# Editing a helical minibinder against an Odoribacter sigma-24 subunit

The binder covered a mostly helical surface of the ECF-subfamily RNA polymerase sigma-24 subunit from Odoribacter, where leucines and isoleucines lay among polar and charged side chains beside a short loop.

Target sequence: MGNDFLFTRIKQGDEKALEKFTKENYLFFCALANRYVNDVQEAEDIVQEVLIRLWENRRHYQDITCLRSFVYTMIRNQSLNLIRNRKRSSQHFHLLPEEEENNFFNILVEEESNRLLFNAINTLAPQSAAIIQLSLQGLKNEEIARELSISENTVKVLKYRSLKKLRQLLHHRIFNILAFYI

Starting binder: MDIKQAAFRYALLRVLARQSGGDEDSDAIRAFARLFYKAVVARLTPEEREEFERLTRENIEKLL

Backbone model:
């Protein structure tokens, strides 16, 4: 169900596995690159170069557990390198702090994280949402148990299940948001 | 910025990233947690950063 098998096939030289991965992710990766370079053609060139590098060096990579995240990192790094080289070429040598370059992006990431977490928690069943919300207010498991009139062991079990469900809910939304904010 | 709220949210993201054990979903949540951390810390003084990191550790313990 995950992409672990897709990279295994790519590493073995299955060109159709790479084609499938590319087709499924091309628009997302181009949007990511375009966020940095603000040029659709350069963004496509970056994505193509990264995918070629992945293919050519596939045997040198070990234990890629999440191919999309690995390629995401490659694209981000390539995009940042291109931006830095252009700034050097167009003016005197000048290094800009990475945080300063991404100031508005950092604010948007914080705001979207807050919205994502709030919406995901509110999607949980009421008792599960209550357990997570009380935890975020600083209550320990025994205090949550008293508040909800359940055993401390029940709090532990439901909290674990609630966190696992939150992870599933957030996975798809994080992926979609990265595609839209790039 | 509300440092307490930021620390709760960061702690939650870190706990969620740990539970998946390194699959594609875990790497995405970890990447997002790193972006959130950088976004928050970039706007903090060194003293505020120490408080944020302390509260984050406390909140992780409460979530676990």
């Amino acid at each position: 169900m995950g992409n672990d098998f897709l990279f295994t096939r790519i590493k073995q030289g299955d060109e159709k596995a790479l084609e499938k991965f590319t087709k499924e992710n091309y628009l997302f990766f181009c949007a990511l690159a375009n966020r940095y370079v603000n040029d659709v053609q350069e963004a496509e060139d970056i994505v193509q170069e990264v995918l070629i590098r992945l293919w050519e060096n596939r045997r040198h990579y070990q234990d890629i557990t999440c191919l999309r995240s690995f390629v995401y990192t490659m694209i981000r790094n390539q995009s940042l390198n291109l931006i830095r080289n252009r700034k050097r070429s167009s003016q005197h040598f000048h290094l800009l702090p990475e945080e300063e370059e991404n100031n508005f992006f950092n604010i948007l990431v914080e705001e979207e994280s807050n919205r994502l977490l709030f919406n995901a928690i509110n999607t949980l069943a009421p008792q599960s949402a209550a357990i997570i919300q009380l935890s975020l207010q600083g209550l320990k498991n025994e205090e949550i148990a008293r508040e909800l009139s359940i055993s401390e062991n029940t709090v532990k079990v439901l909290k674990y299940r609630s966190l696992k469900k939150l992870r599933q809910l957030l996975h798809h939304r994080i992926f979609n948001i990265l595609a839209f904010y790039i | 910025m509300d440092i307490k709220q930021a620390a709760f949210r960061y702690a939650l993201l870190r706990v969620l990233a740990r539970q998946s054990g390194g699959d594609e979903d875990s790497d995405a949540i970890r990447a997002f947690a790193r972006l959130f951390y950088k976004a928050v810390v970039a706007r903090l003084t060194p003293e505020e950063r120490e408080e944020f990191e302390r509260l984050t550790r406390e909140n992780i313990e409460k979530l676990l």

All structures were computed, and each effect on binding was judged from a prediction model's assessment of the interface, not measured. The three-helix binder had 64 residues, so every higher residue number below belongs to the target. Each trial was made from, and compared with, the best design so far, called the working design.

## Trial 1: F36S and A39R

In binder helix 2, Phe36 lay against target Glu110 and Ser113, and Ala39 against Asn106. Substituting serine and arginine was predicted to weaken binding. No reliable pose emerged; a lost ring or crowding by arginine could have been responsible.

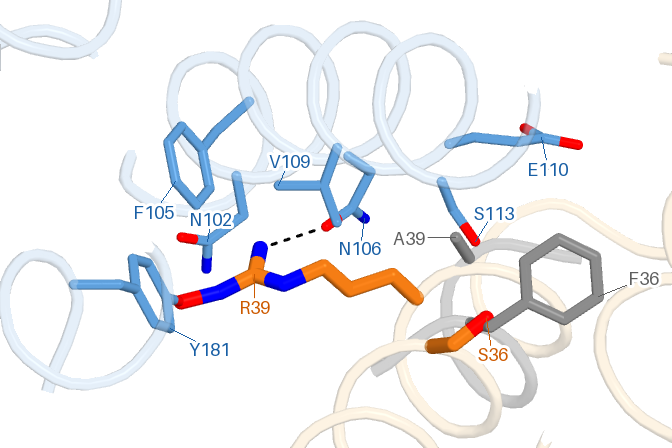
F36S and A39R near Asn106, Glu110 and Ser113, with old side chains gray, new ones orange and target residues blue. Here and below, any dashes link polar atoms that lie close in one sampled model; the text counts only contacts that most of the models share.

## Trial 2: L16Y and K62R

Leu16 in helix 1 touched target Leu163, Leu166 and Arg167, while Lys62 in helix 3 met Gly138 and Lys159. With tyrosine and arginine in their places, the design ranked lower. Its placement was uncertain, but tyrosine may have been too bulky.

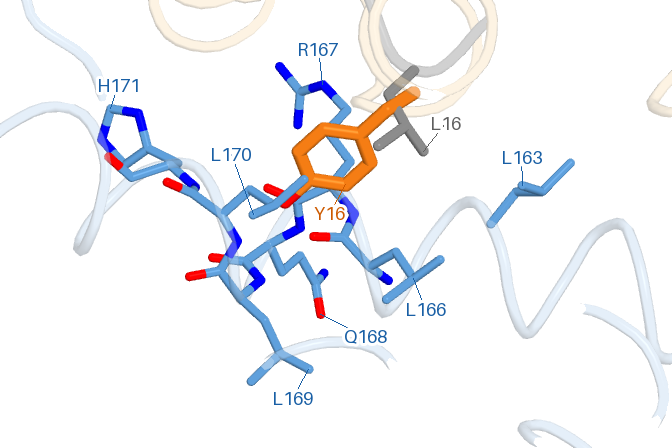
L16Y overlaid on the earlier pose, near Leu163, Leu166 and Arg167.

## Trial 3: L12W, I29Q, K38Y and A39T

Binder Leu12 contacted Leu166, Ile29 contacted Arg167, and Ala39 contacted Asn106; Lys38 had no consistent partner. Replacing all four was predicted to impair binding. Without a dependable pose, crowding by tryptophan was only one possible cause.

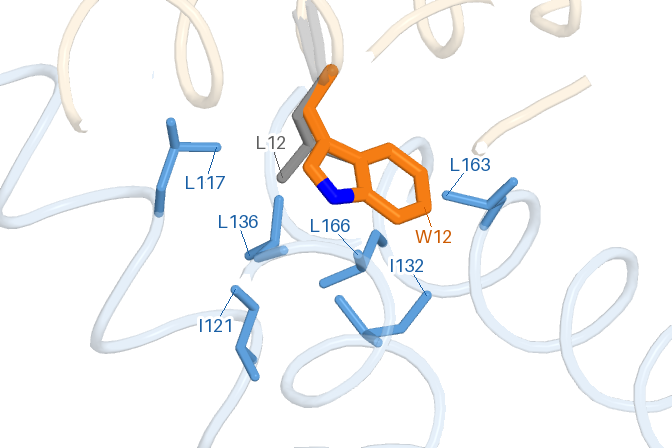
L12W overlaid on the earlier pose, near Leu117, Leu136 and Leu166.

## Trial 4: Q19L and F32M

Leucine replaced loop residue Gln19, which touched target Leu163, and methionine replaced Phe32, which touched Ser113, Leu116 and Ile174 from helix 2. The ranking hardly moved, and neither edit was kept. Leu19 added Tyr160, and Met32 retained the ring's partners, suggesting that a long hydrophobic chain could stand in.

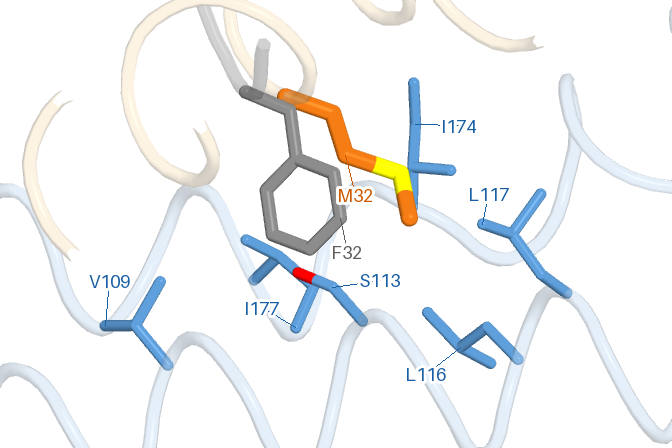
F32M beside Ser113, Leu116 and Ile174.

## Trial 5: I29T and A39V

These helix 2 edits shortened Ile29, next to target Arg167, and enlarged Ala39, next to Asn106. The variant ranked lower and could not be placed reliably. Every larger residue tried at position 39 had accompanied a decline, hinting at limited room, though none was tested alone.

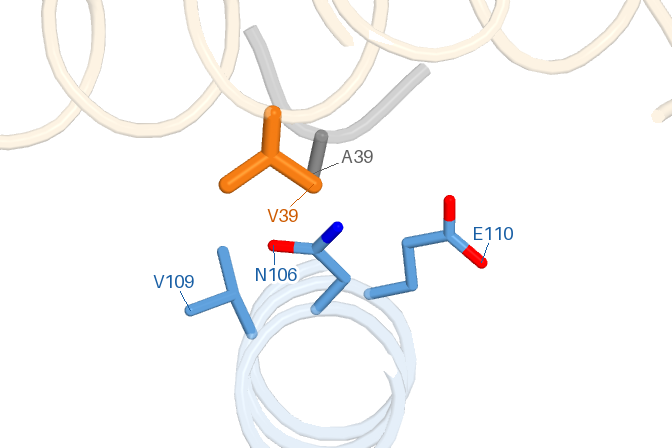
A39V beside Asn106, Val109 and Glu110.

## Trial 6: F8M, E24L, D27N and F32K

Phe8 in helix 1 covered target Leu136, Gln137 and Gly138. Glu24 grazed Phe175, Asp27 had no regular partner, and Phe32 met Ser113, Leu116 and Ile174. Together the replacements were predicted to weaken binding. The pose was unresolved, but burying lysine's charge among hydrophobic residues was a plausible cost.

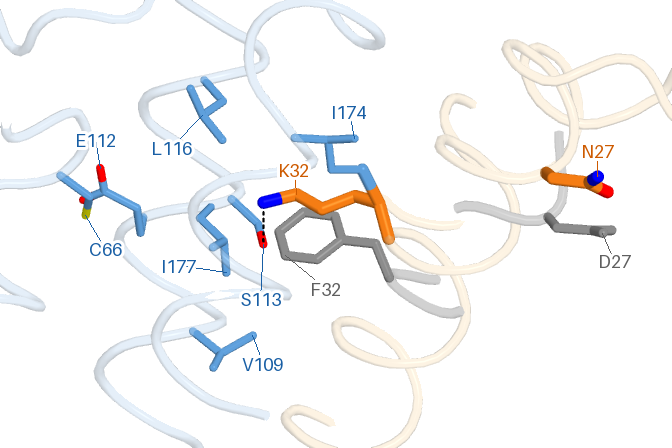
F32K and D27N, with target Cys66, Leu116 and Ile174.

## Trial 7: F8Q, R9K, Q19N and E24R

Before these edits, Phe8 rested on target residues 136–138, Arg9 touched Leu117 and hydrogen-bonded to Asn114, Gln19 met Leu163, and Glu24 brushed Phe175. Predicted binding was about unchanged, so the working design stayed. Gln8 bonded to the Leu136 backbone and Lys9 preserved arginine's contacts. Asn19 left Leu163, but binder Val15 reached it, perhaps compensating.

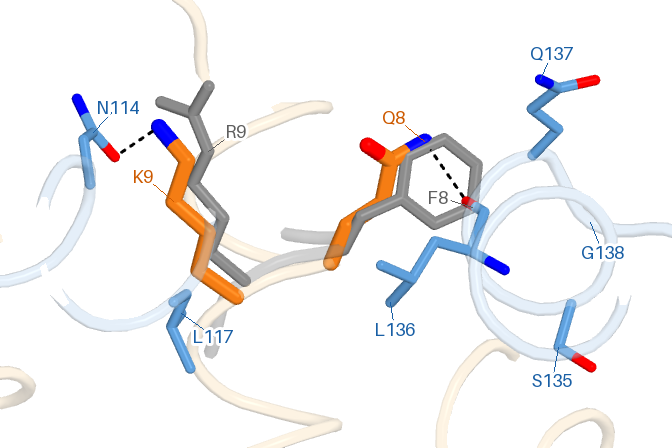
F8Q and R9K near Asn114, Leu117 and Leu136.

## Trial 8: F32R and F36R

Arginines replaced two helix 2 rings that together covered target Glu110, Ser113, Leu116 and Ile174. The design ranked lower, with no trustworthy pose. Any attraction to Glu110 probably failed to repay the lost hydrophobic packing.

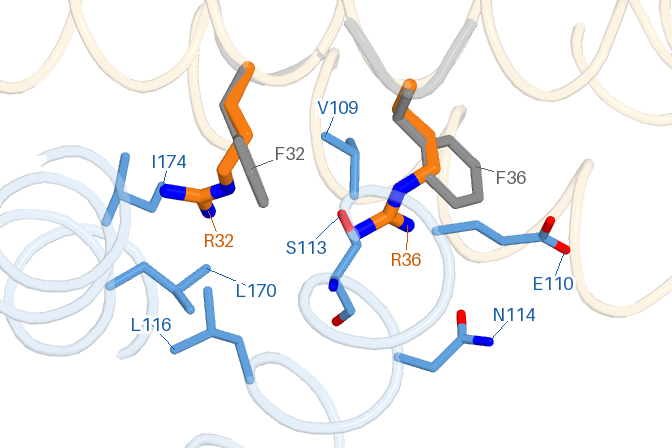
F32R and F36R overlaid on the earlier pose, near Glu110, Ser113 and Ile174.

## Trial 9: F8Y and A42P

Phe8, against target Leu136, Gln137 and Gly138, gained a hydroxyl, while Ala42, without a steady partner in helix 2, became proline. The pair was predicted to improve binding greatly and entered the working design.

Tyr8 kept the same partners, and Pro42 only grazed Asn106. Elsewhere, binder Leu12 gained Leu136 and Val40 gained Glu110. Proline can bend a helix and may have reseated the binder, but the two edits' contributions were not separated here.

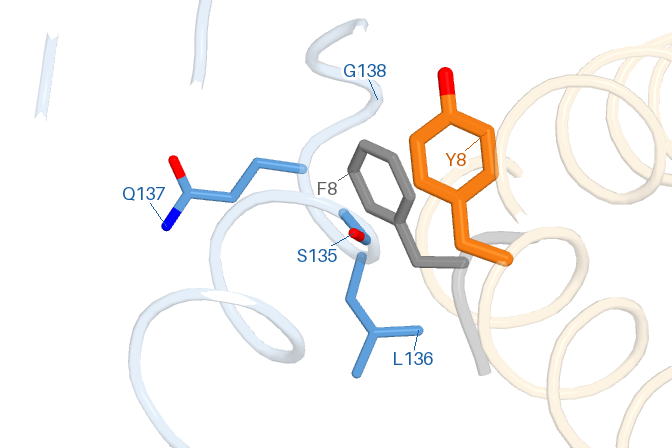
F8Y beside Leu136, Gln137 and Gly138.

## Trial 10: E24D and K62R

Both edits conserved charge. Glu24 lightly touched target His171, while Lys62 lay against Lys140 and hydrogen-bonded with Gly138 and Lys159. The variant ranked far lower. Arg62 kept both bonds but no longer touched Lys140, and Tyr8 lost Gly138. These modest shifts did not explain so large a drop.

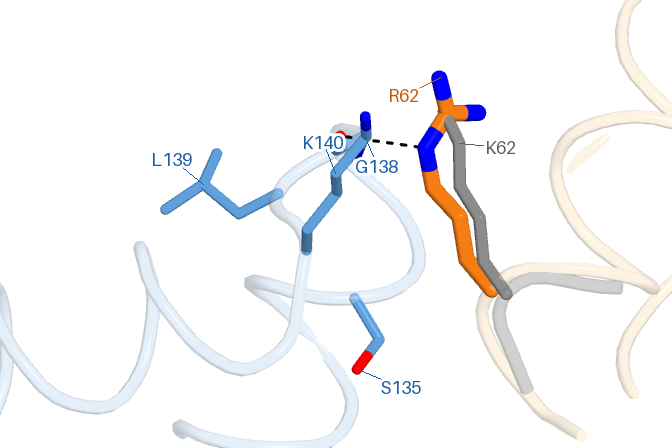
K62R near Gly138 and Lys140.

## Trial 11: Q19M, D25A, S26G and K62S

Gln19 now only brushed target Arg167. Early in helix 2, Asp25 hydrogen-bonded to His171 and Ser26 had no stable contact, while Lys62 met Gly138, Lys140 and Lys159. The four edits were predicted to strengthen binding and were carried forward.

Met19 spread across Tyr160, Leu163, Lys164 and Arg167, while Phe32 gained Leu170 and Leu35 gained Ile177. Broader nonpolar packing may have outweighed the hydrogen bonds surrendered at positions 25 and 62.

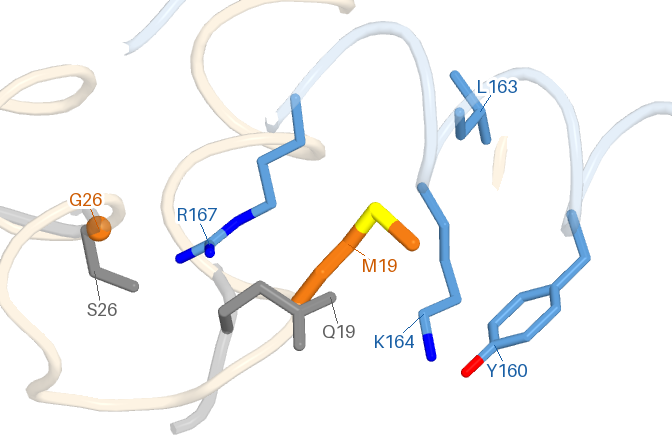
Q19M and S26G, with Tyr160, Leu163, Lys164 and Arg167.

## Trial 12: L13F and R43H

Phenylalanine replaced Leu13, which skimmed target Leu117 and Leu170 from helix 1. Histidine replaced Arg43, which touched Ile107 and formed a salt bridge with Glu110 from helix 2. Predicted binding weakened sharply. Phe13 met Ser113 and Leu117, but the shorter, largely neutral histidine lost the bridge. Binder Leu12, Ile29 and Phe32 also lost contacts, so either edit could have contributed.

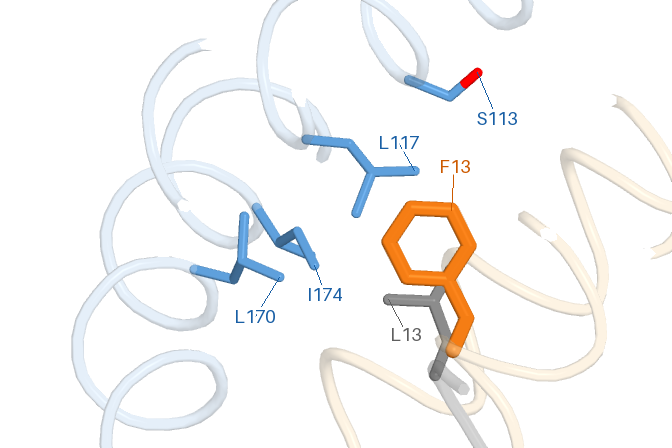
L13F near Ser113, Leu117 and Leu170.

## Trial 13: Y8F and A28V

Tyr8, on target residues 136–138, reverted to phenylalanine, and Ala28, grazing His171, Ile174 and Leu178 from helix 2, became valine. This design ranked much lower. Phe8 held only Leu136, while Val28 pressed against His171, Ile174 and Phe175. Nearby Ile29 and Ala31 lost contacts, suggesting that valine displaced the helix, although the missing hydroxyl may also have mattered.

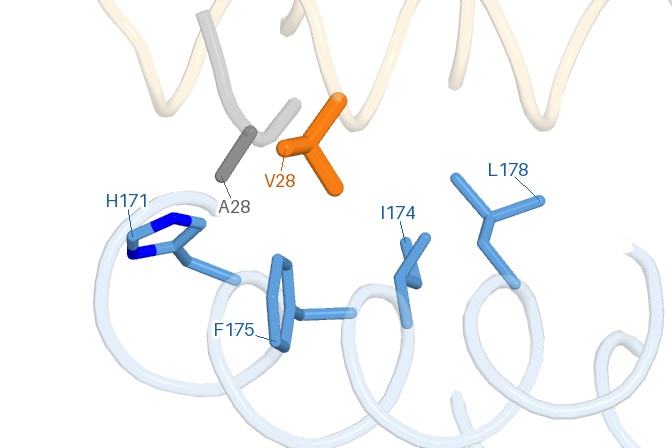
A28V beside His171, Ile174 and Phe175.

## Trial 14: Y8K and M19L

Lysine replaced the ring over target residues 136–138, and leucine replaced the methionine spanning Tyr160, Leu163, Lys164 and Arg167. The edits were predicted to impair binding severely. Leu19 kept those partners, whereas Lys8 retained only Leu136 and helix 2 contacts shifted. Losing tyrosine seemed the likelier cause, since Leu19 had appeared tolerable in trial 4.

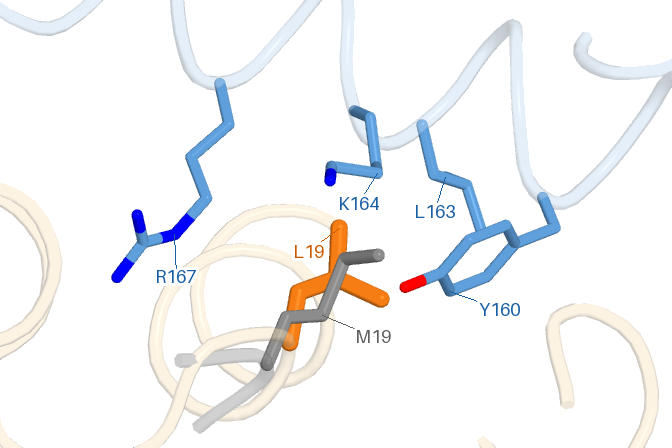
M19L beside Tyr160, Leu163, Lys164 and Arg167.

## Trial 15: F36Y and N59Q

Phe36 by now sat loosely against target Glu110, Ser113 and Asn114, and Asn59 in helix 3 scarcely reached Ser135 and Gly138. With tyrosine and glutamine, the variant ranked higher and became the working design.

Tyr36 settled onto Glu110 and Ser113 and hydrogen-bonded to Asn114, while Gln59 bonded to the Ser135 backbone. Each edit apparently supplied the reach needed to meet a polar partner.

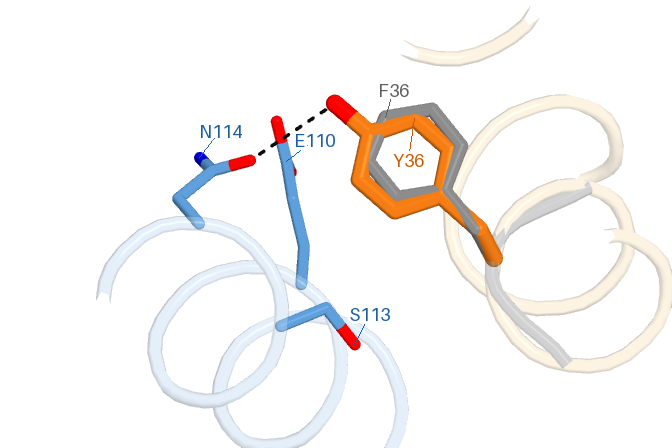
F36Y beside Glu110, Ser113 and Asn114.

## Trial 16: F32L and Q59G

Leucine replaced Phe32, which contacted target Ser113, Leu170, Ile174 and Ile177, and glycine replaced Gln59, which bonded to Ser135. The ranking fell steeply. Leu32 reached only the isoleucines, and Gly59 lost the bond. Reduced filling, the missing bond and glycine's tendency to loosen helices were all plausible causes.

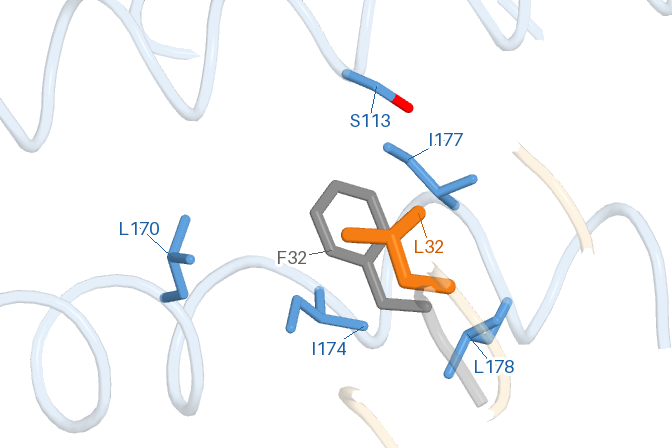
F32L near Ser113, Leu170, Ile174 and Ile177.

## Trial 17: S20A and Y36H

Loop residue Ser20, brushing target Arg167, became alanine, and Tyr36, engaging Glu110, Ser113 and Asn114, became histidine. The pair was predicted to weaken binding greatly. Ala20 rested on Arg167, and His36 bonded to Ser113 but lost Glu110 and Asn114, probably because it was too short.

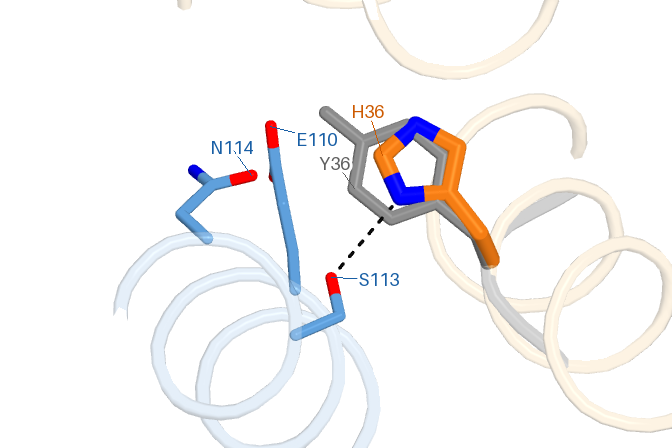
Y36H beside Glu110, Ser113 and Asn114.

## The final design: F8Y, Q19M, D25A, S26G, F36Y, A42P, N59Q and K62S

The best design came from trial 15 and included the edits from trials 9 and 11. It ranked far higher than the start, with a confidently predicted interface.

Final binder: MDIKQAAYRYALLRVLARMSGGDEAGDAIRAFARLYYKAVVPRLTPEEREEFERLTREQIESLL

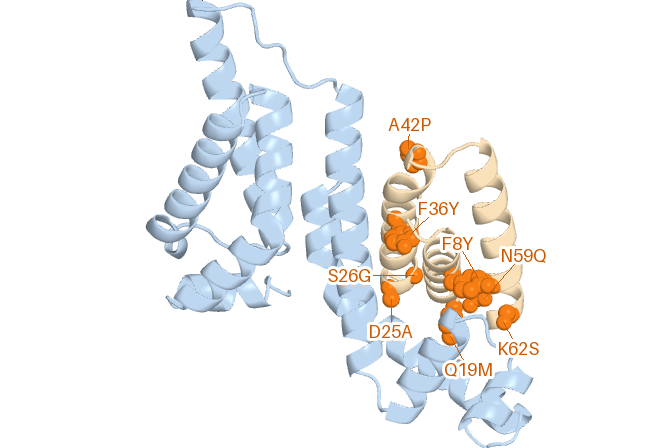
The final complex, with the target pale blue, the binder pale orange and altered side chains as orange spheres.

## What this target wants from a binder

The predictions favored a hydrophobic center: binder Leu12 and Leu16 against the target's leucines, Met19 across Tyr160 and Leu163, and a large nonpolar residue such as Phe32 against Leu170, Ile174 and Ile177. Around it they favored Tyr8 over target residues 136–138 and polar groups with enough reach: Arg9 and Tyr36 to Asn114, Gln59 to the Ser135 backbone, and salt bridges from Asp23 to Arg167 and Arg43 to Glu110.

They disfavored positive charge or a smaller leucine at binder position 32, extra bulk at 12, 13, 16, 28 and 39, polar replacements at 29, shorter side chains at 36 and 43, and arginine at 62. Because edits always came in groups, these preferences remained inferences.